Researcher: The target is a response regulator receiver protein from Virgisporangium, possibly just one domain of it: MSRIVTMDGSPELAAELADVLPRQWRMSTDDPRWVDAIVLVRPDRMRVKRTRAEYPDTPILALVDHDAPVAEVVGVLEAGADACVRDGRPDLVGDHLRAYSGNTPRRFSAA

The starting design is an antibody Fv: VH: QVQLQQSGAELVKPGASVKLSCKASGYGSTKGPINWVRQRPEQGLEWIGWIVLRNGVTQYNEKFKGKATLTTDTSSSTAYMQLSRLTSEDSAVYFCARYKLVSVLGYWGQGTLVTVSA VL: DIVMTQSPATLSVTPGDRVSLSCRASQSIGSKLHWYQQKSHESPRLLIKYSKTLASGIPSRFSGSGSGSDFTLSINSVEPEDVGVYYCQNTLQDPPTFGAGTKLELK

This is the structural model for those sequences.
Amino acid sequence: MSRIVTMDGSPELAAELADVLPRQWRMSTDDPRWVDAIVLVRPDRMRVKRTRAEYPDTPILALVDHDAPVAEVVGVLEAGADACVRDGRPDLVGDHLRAYSGNTPRRFSAA
Amino acid sequence: QVQLQQSGAELVKPGASVKLSCKASGYGSTKGPINWVRQRPEQGLEWIGWIVLRNGVTQYNEKFKGKATLTTDTSSSTAYMQLSRLTSEDSAVYFCARYKLVSVLGYWGQGTLVTVSA
Amino acid sequence: DIVMTQSPATLSVTPGDRVSLSCRASQSIGSKLHWYQQKSHESPRLLIKYSKTLASGIPSRFSGSGSGSDFTLSINSVEPEDVGVYYCQNTLQDPPTFGAGTKLELK
């Protein structure tokens, strides 16, 4: 069964992600009914908080710059991101999505 | 197919308050934030803030803190914006809008005209 | 706040003209720039997202270009129905900010 990922980022990065998606994953259409994961490219803390408020149970991955300070990484995780990926590497995003495919990823500690 | 229905035009005196509503309807379990945007004649669009229907969490543009207060009625899927201590500078059309994706406002209400007349 | 500056303020055109509308950000916003169209007495409508991607149902005569701080909305053959105001919006940070708009009108 296909899983849908949406990205708040550049068209170039979205195309790169599409090229490395695991087989069961597809990039979202313009108006998807459901989203199984969300990728935020260089979000500020407020964008992460808003996205978590909008999608309380959906995995959120934050992509940050290679040289992002540790405080920035901690901040996006505290705001509600489930993972933070440096360098904006699409292959690493694909690896995280692969991990979500088998389980209900949002509730790791509550399972 | 999200639809946003806003309350009707308001004509009010300076110093008064007005409460505008935005009822969300359409498909299913969509619970995302309702955004509010002001459009004054000649001044374009100004983002006021958002409120999450499910739990009332808000974020305000600093410019509008003290002027606008956002609330919700979760049972009716309705967001409210109260505008306080109105002056002629508050005369505008006020829109509500929802994100279609994470950051793009793809669903807009029809707008509510507020006229503040001395 | 990130200031979005649109030019020209008004553009008078004849159907069939090729036109370009400019939007400049006060700092780099990457590709987090979106374009909206607002016709008289209507709500804004999304035209282009992320600088270059047409929204669903938008005619192909519309196109967007640019990244960083300089962006352009182009209409390659203006139709009478394109009259209205065009706004750019930055979404690099919350809260987002809009430009003042460019009014497109017929001669």
């Amino acid at each position: 069964m296909s899983r849908i990922v949406t990205m708040d980022g550049s068209p170039e990065l979205a195309a790169e992600l599409a090229d490395v998606l695991p087989r069961q994953w597809r990039m979202s259409t313009d108006d998807p009914r459901w989203v199984d994961a969300i990728v935020l490219v260089r979000p500020d803390r407020m964008r992460v908080k808003r996205t978590r408020a909008e999608y309380p149970d959906t995995p959120i991955l934050a992509l940050v710059d290679h040289d992002a300070p540790v405080a920035e990484v901690v901040g996006v995780l505290e705001a509600g991101a489930d993972a933070c990926v440096r360098d904006g590497r699409p292959d690493l995003v694909g690896d995280h999505l692969r991990a979500y495919s088998g389980n209900t990823p949002r509730r790791f500690s509550a399972a | 197919q999200v639809q946003l229905q806003q309350s009707g035009a308001e004509l009010v005196k300076p110093g008064a308050s007005v409460k505008l509503s935005c009822k969300a309807s359409g498909y299913g379990s969509t619970k995302g934030p309702i955004n509010w945007v002001r459009q004054r004649p000649e001044q374009g669009l100004e983002w006021i803030g958002w409120i999450v229907l499910r739990n009332g969490v808000t974020q305000y543009n600093e410019k509008f803190k003290g002027k606008a207060t956002l609330t919700t009625d979760t049972s009716s899927s309705t967001a409210y914006m109260q505008l306080s201590r109105l002056t002629s500078e508050d005369s505008a059309v006020y829109f509500c809008a929802r994100y279609k994706l994470v950051s793009v406002l793809g669903y807009w209400g029809q707008g509510t005209l507020v006229t503040v007349s001395a | 706040d990130i200031v979005m500056t649109q030019s020209p303020a008004t553009l008078s055109v004849t159907p069939g003209d090729r036109v370009s509308l400019s939007c400049r950000a006060s700092q780099s916003i990457g590709s987090k720039l979106h374009w909206y169209q607002q016709k008289s007495h209507e709500s804004p409508r999304l035209l282009i997202k992320y600088s270059k991607t047409l929204a669903s149902g938008i005619p192909s005569r519309f196109s967007g270009s640019g990244s960083g701080s300089d962006f352009t909305l182009s209409i390659n053959s203006v139709e009478p129905e394109d009259v209205g105001v065009y706004y750019c919006q930055n979404t690099l940070q919350d809260p987002p900010t809009f430009g003042a708009g460019t009014k497109l009108e017929l001669k």

How does it sit?

Modeller: All structures and binding outcomes here are predictions, with no measurements behind them. H: and L: mark the binder's heavy and light chains, target residues have no prefix, and numbering is sequential along each chain.

CDR-H3 lies centrally: H:Val102 rests against Asp8 and Leu40 and hydrogen-bonds through its backbone to Arg50, while H:Lys100 forms a salt bridge with Asp30. H:Pro33 meets Arg50 and Glu54 on a target helix. From the light chain, L:Lys32 pairs with Asp8, L:Tyr50 covers Asp8, Gly9 and Pro11, and L:Asp94 pairs with Arg47 and Arg50. This is our incumbent, the best design so far, on which each candidate is built.

Researcher: If H:Gly32Phe + L:Lys32Tyr were built, would it beat the incumbent?

Modeller: Probably not; it is predicted to fall far short. H:Gly32 in CDR-H1 only grazed Glu54, while L:Lys32 in CDR-L1 bonded to Asp8 and the Val41 backbone. The candidate has no reliable placement on the target, so its contacts can't tell us which substitution is responsible.

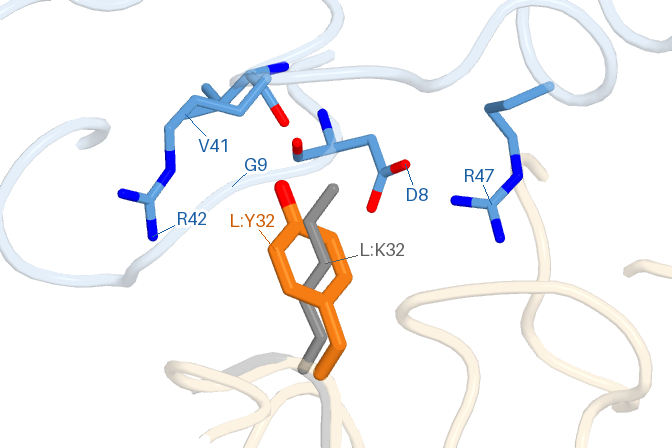
L:Lys32Tyr laid onto the earlier pose near Asp8, Val41 and Arg47, with the old side chain gray, the new one orange and target residues blue. The close-ups each come from a single predicted structure, whose polar contacts are dashed; only those that persist from model to model count as bonds in the text.

Researcher: Can I order L:Lys32Tyr alone without worrying about losing binding?

Modeller: No, predicted binding drops. Tyrosine keeps the hydrogen bond to the Val41 backbone, adds one to Arg47 and removes a positive charge from beside that arginine. But it cannot form the salt bridge with Asp8, which seems to matter more in this pose.

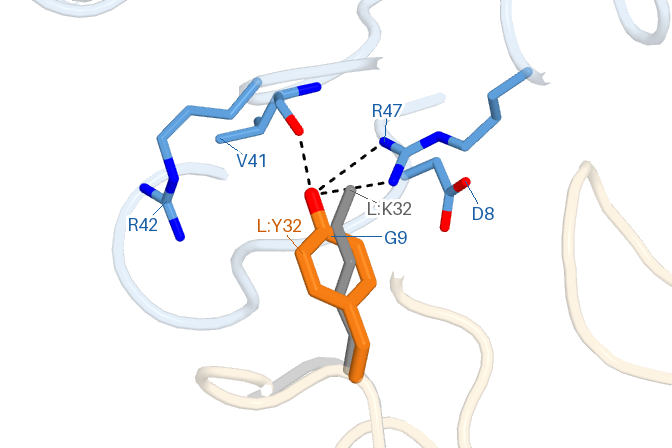
L:Lys32Tyr beside Asp8, Gly9, Val41 and Arg47.

Researcher: Does H:Gly32Phe by itself compromise binding?

Modeller: Yes, in the prediction it does. The ring lies against Glu54 and Tyr55, but H:Val102 loses its backbone bond to Arg50, and H:Pro33 loses touch with that arginine. Bulk in place of glycine may disturb how the neighbouring loops sit.

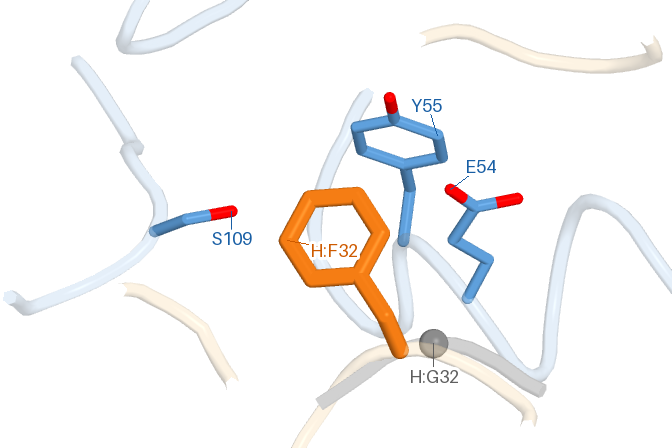
H:Gly32Phe with Glu54 and Tyr55.

Researcher: Should I prioritize H:Leu101Tyr + L:Lys32Val?

Modeller: No, deprioritize it; computed binding falls. In CDR-H3, H:Tyr101 trades leucine's contact with Pro32 for a hydrogen bond to Asp30, while H:Lys100 loses its salt bridge there. L:Val32 touches Gly9 but has no polar tip for Asp8 or Val41. The bond from H:Val102 to Arg50 also goes. Either substitution could be at fault.

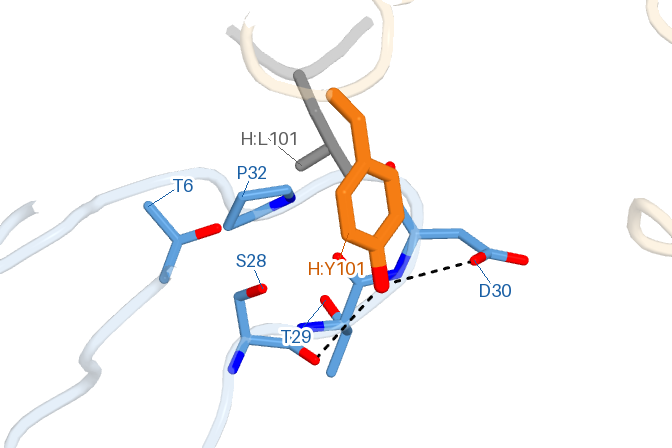
H:Leu101Tyr near Asp30 and Pro32.

Researcher: Would L:Gly30Tyr be a gain or a loss?

Modeller: A predicted gain, and it becomes the incumbent. This CDR-L1 glycine had no lasting contact, whereas tyrosine lies against Arg42 in a target loop. Aromatic rings suit arginine's flat, charged end, and the benefit probably comes from adding that contact without giving up another.

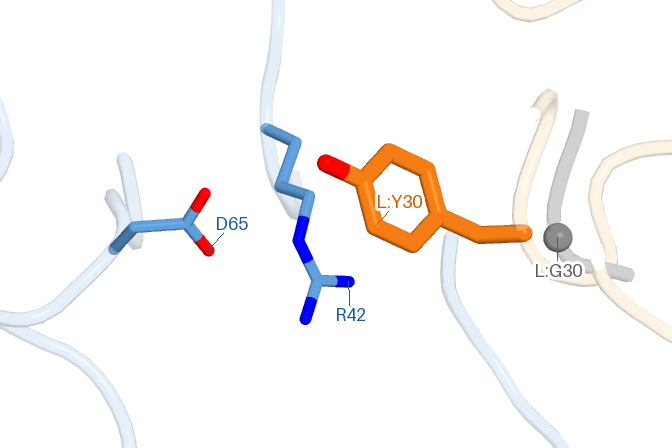
L:Gly30Tyr with Arg42 and Asp65.

Researcher: With L:Tyr30 in place, is H:Gly32Phe bad news?

Modeller: Yes, modelled binding suffers. The phenylalanine reaches Tyr55, and once more H:Val102 loses its backbone bond to Arg50. Seeing this in both backgrounds suggests that the ring gains a peripheral contact at the expense of a central one.

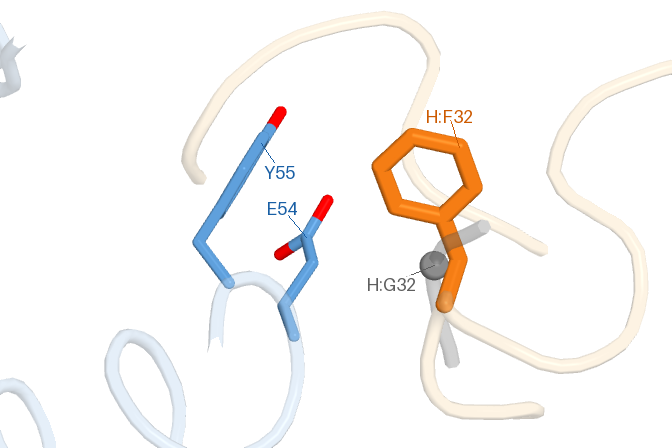
H:Gly32Phe next to Glu54 and Tyr55.

Researcher: Would a candidate with H:Lys100Leu outdo the incumbent?

Modeller: Probably not; they are predicted to be about even, so lysine stays. Leucine keeps contact with Asp31 but gives up the salt bridge to Asp30. That pairing seems dispensable, perhaps because water competes well for charges on this acidic loop.

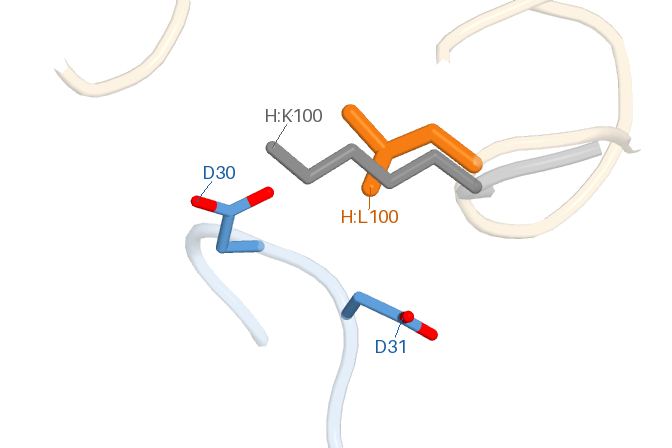
H:Lys100Leu beside Asp30 and Asp31.

Researcher: Is L:Tyr50Arg + L:Leu92Phe safe to order?

Modeller: No, expect binding to drop sharply. L:Tyr50 in CDR-L2 hydrogen-bonded to Asp8 and covered Gly9 and Pro11, while L:Leu92 in CDR-L3 only brushed Arg42. No dependable pose emerges for the pair. Losing the ring's flat surface is a plausible cause, but so is crowding by the phenylalanine.

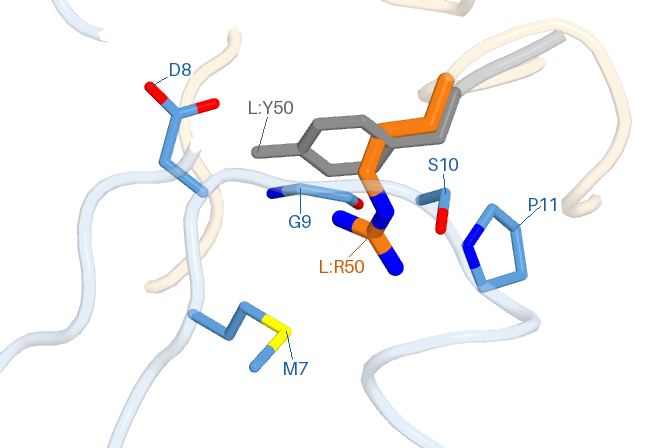
L:Tyr50Arg laid onto the earlier pose near Asp8, Gly9 and Pro11.

Researcher: Does H:Tyr99His compromise binding?

Modeller: No, it roughly matches the incumbent in the prediction, and we keep tyrosine. That CDR-H3 ring leaned on Arg50; the smaller histidine hardly reaches it, and L:Asp94 slips off Met46. Close contact from this position appears to contribute little.

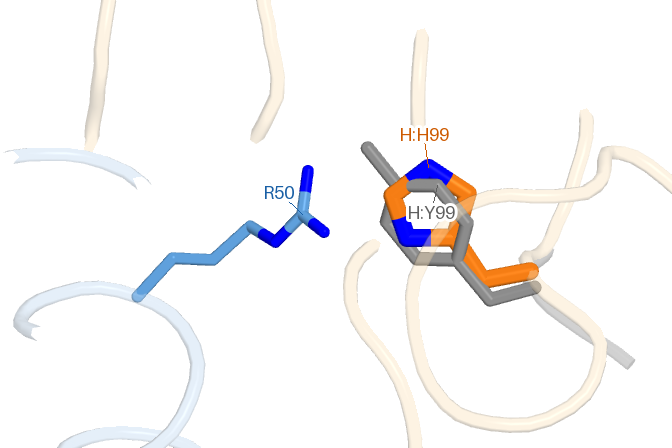
H:Tyr99His near Arg50.

Researcher: Does H:Pro33Ser deserve priority?

Modeller: Yes, predicted binding rises, and this is the new incumbent. Proline rested against Arg50 and Glu54 but could donate no hydrogen bond. Serine has both a hydroxyl and a backbone NH, and bonds to Glu54 through side chain and backbone. CDR-H2 also engages the helix, with H:Val52 and H:Arg54 against Glu54 and H:Asn55 bonding to the Ala53 backbone. These gains apparently outweigh several lost contacts with Asp30.

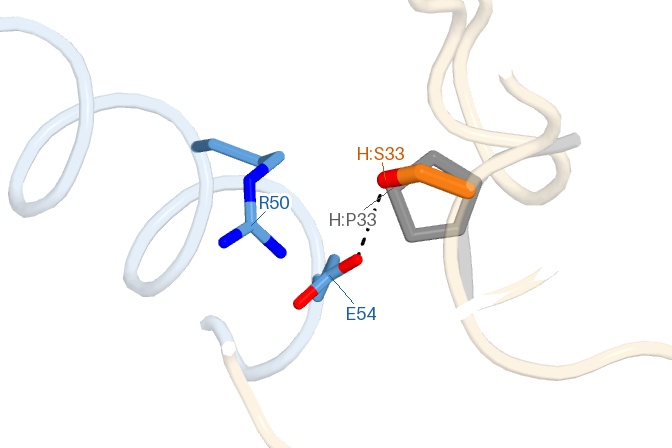
H:Pro33Ser with Arg50 and Glu54.

Researcher: L:Lys32Glu: gain or loss?

Modeller: A predicted loss. In this incumbent the lysine hydrogen-bonds to the Val41 backbone and no longer pairs with Asp8. Glutamate gains a salt bridge to Arg47 but loses the backbone bond. It also puts negative charge near Asp8, so the site probably suits a hydrogen-bond donor better than an acid.

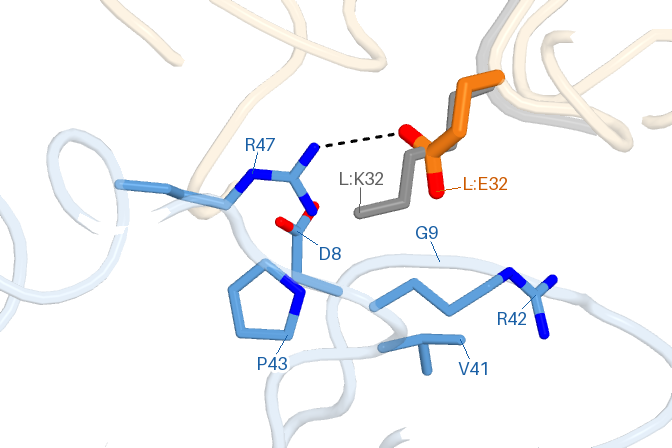
L:Lys32Glu among Asp8, Val41 and Arg47.

Researcher: Frankly, is H:Lys100Gln + L:Gln93Ser bad news?

Modeller: No, the prediction is about neutral, and neither is carried forward. Glutamine gives up the Asp30 salt bridge and only skims Asp30 and Asp31. In CDR-L3, serine touches Asp44 as its predecessor did. This fits the earlier sign that H:Lys100's charge is optional.

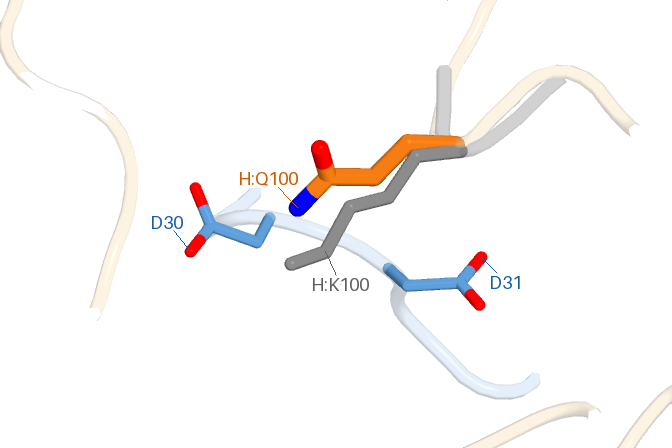
H:Lys100Gln near Asp30 and Asp31.

Researcher: If we made H:Ser33His + H:Asn55Phe, would it beat the incumbent?

Modeller: Probably not; the modelled candidate falls short. Histidine still hydrogen-bonds to Glu54 and touches Arg50, but the backbone bond to Glu54 goes. Phenylalanine swaps the bond to the Ala53 backbone for contact with Pro56, and H:Arg54 loses both Glu54 and Pro56. The larger residues may spoil the fit along the helix, though their effects can't be separated.

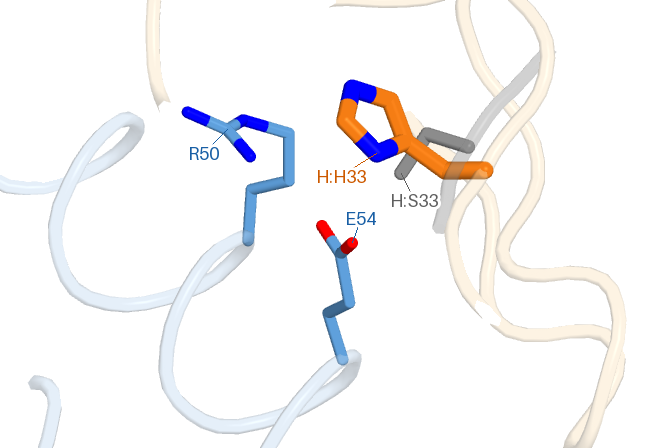
H:Ser33His beside Arg50 and Glu54.

Researcher: Can I order H:Arg54Tyr + H:Gln59Trp without losing binding?

Modeller: No, binding is expected to drop. Both are in CDR-H2. Tyrosine keeps arginine's contact with Pro56 but not with Glu54, and tryptophan meets Met46 just as glutamine did. Removing a positive charge near Glu54 may hurt, but L:Asp94 gains a salt bridge to Arg50, so the contacts don't settle the cause.

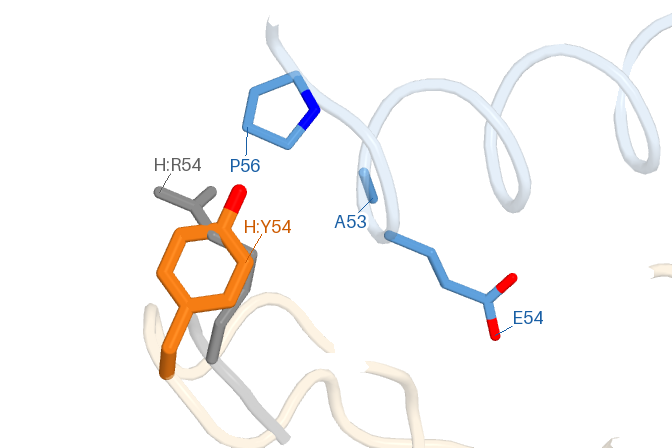
H:Arg54Tyr near Ala53, Glu54 and Pro56.

Researcher: Does H:Leu101Gly + L:Pro95Gln compromise binding?

Modeller: No, it is a predicted improvement, and both enter the incumbent. Glycine largely gives up leucine's contact with Asp30, and position L:95 in CDR-L3 has no stable target contact before or after. Their neighbours gain: H:Lys100 settles against Asp30, L:Gln93 bonds through its backbone to Arg47, and L:Asp94 meets Met46. Some contacts go, including H:Ser33's backbone bond to Glu54. Added flexibility may let the loops seat better, but neither substitution can be credited alone.

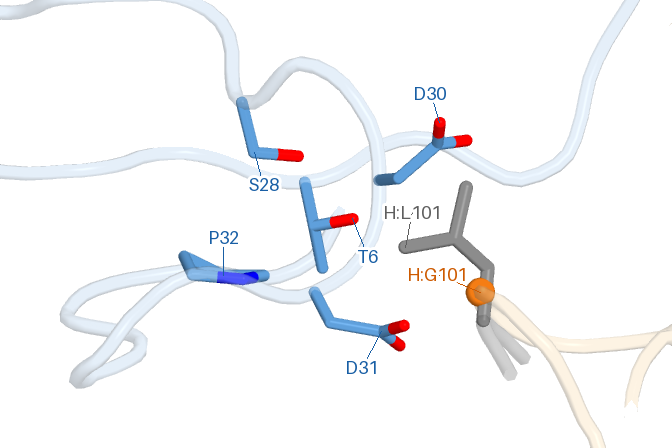
H:Leu101Gly near Asp30, Asp31 and Pro32.

Researcher: Should H:Val102Tyr move up my list?

Modeller: There is no particular reason; computed binding is about unchanged, and valine stays. Tyrosine retains Asp8, Leu40 and the backbone bond to Arg50, reaches Ile38, Thr51 and Tyr55, and hydrogen-bonds to Thr6. Meanwhile H:Lys100 and H:Tyr107 loosen against Asp30 and Asp31, which may offset the fuller pocket.

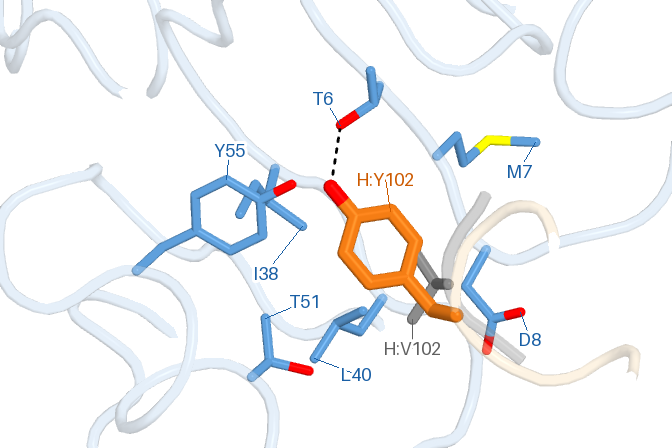
H:Val102Tyr among Thr6, Asp8, Ile38, Leu40, Thr51 and Tyr55.

Researcher: On this incumbent, would L:Lys32Tyr be a gain or a loss?

Modeller: Neither, by the prediction, so lysine remains. It now bonds to the Val41 and Arg42 backbones, uncomfortably near Arg47's positive charge. Tyrosine keeps the Val41 bond, drops the Arg42 one, touches Gly9 and removes the repulsion. Unlike in the starting design, there is no Asp8 salt bridge to lose, which may explain the different outcome.

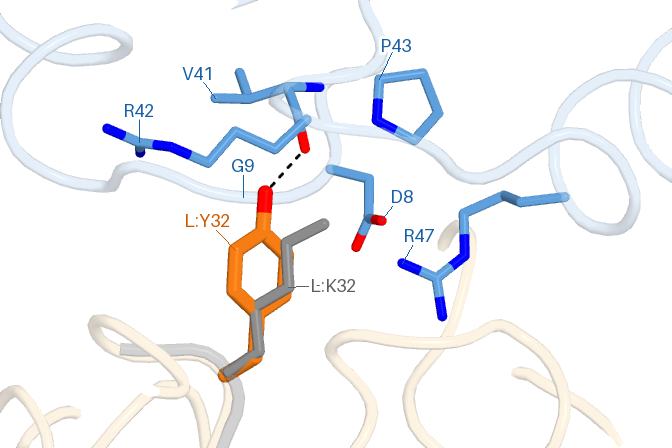
L:Lys32Tyr with Gly9, Val41, Arg42 and Arg47.

Researcher: Is H:Ser33Trp + L:Tyr50Thr bad news?

Modeller: Yes, predicted binding suffers. Tryptophan spreads across Arg50, Glu54 and Tyr55 and bonds to the Arg50 backbone, but serine's hydrogen bond to Glu54 goes. Threonine keeps Pro11 while losing Gly9 and the bond to Asp8. L:Asp94 also ends up near the like-charged Asp44. Each substitution sacrifices a polar contact, so either could be responsible.

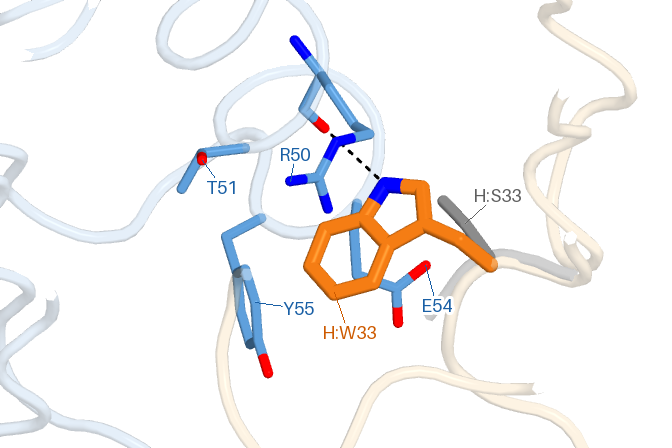
H:Ser33Trp against Arg50, Glu54 and Tyr55.

Researcher: Which design comes out best overall?

Modeller: The one carrying H:Pro33Ser + H:Leu101Gly + L:Gly30Tyr + L:Pro95Gln. It is predicted to bind far better than the start, with a confidently modelled interface: VH: QVQLQQSGAELVKPGASVKLSCKASGYGSTKGSINWVRQRPEQGLEWIGWIVLRNGVTQYNEKFKGKATLTTDTSSSTAYMQLSRLTSEDSAVYFCARYKGVSVLGYWGQGTLVTVSA VL: DIVMTQSPATLSVTPGDRVSLSCRASQSIYSKLHWYQQKSHESPRLLIKYSKTLASGIPSRFSGSGSGSDFTLSINSVEPEDVGVYYCQNTLQDQPTFGAGTKLELK

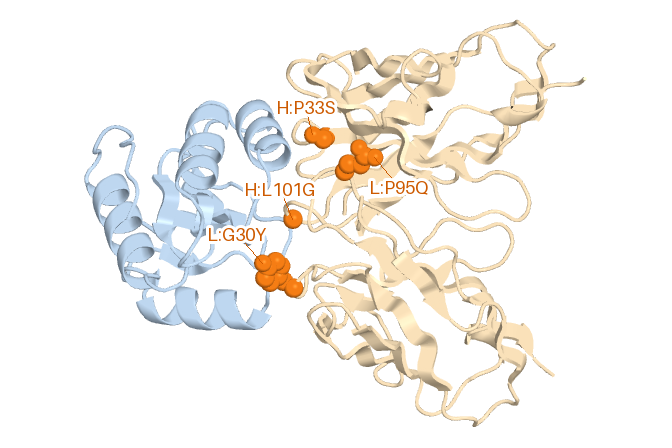
The whole final complex, with the target pale blue, the binder pale orange and side chains that differ from the start as orange spheres.

Researcher: What does this target want from a binder?

Modeller: The predictions favor a small hydrogen-bond donor at H:33 for Glu54, with H:Arg54 and H:Asn55 alongside on the helix. They favor an aromatic at L:30 against Arg42, where tyrosine also bonds to Asp65 in the final model. L:32 suits a donor that reaches the Val41 backbone: lysine, or tyrosine once the Asp8 salt bridge is no longer in play.

At the centre, H:102 can be valine or tyrosine, covering Asp8 and Leu40 with its backbone bonded to Arg50. L:Tyr50 serves Asp8, Gly9 and Pro11, and the acidic L:Asp94 complements Arg47 and Arg50, though neither position was changed in isolation. H:Gly101 and L:Gln95 are favored as a pair, while H:99 and H:100 tolerate the replacements tried.

The predictions argue against phenylalanine at H:32 and glutamate at L:32. Less certainly, since those substitutions came in pairs, they disfavor large rings at H:33 or in place of CDR-H2's polar residues, and replacing L:Tyr50. Extra contact looks most useful when it leaves the hydrogen bonds to Asp8, Val41, Arg50 and Glu54 in place.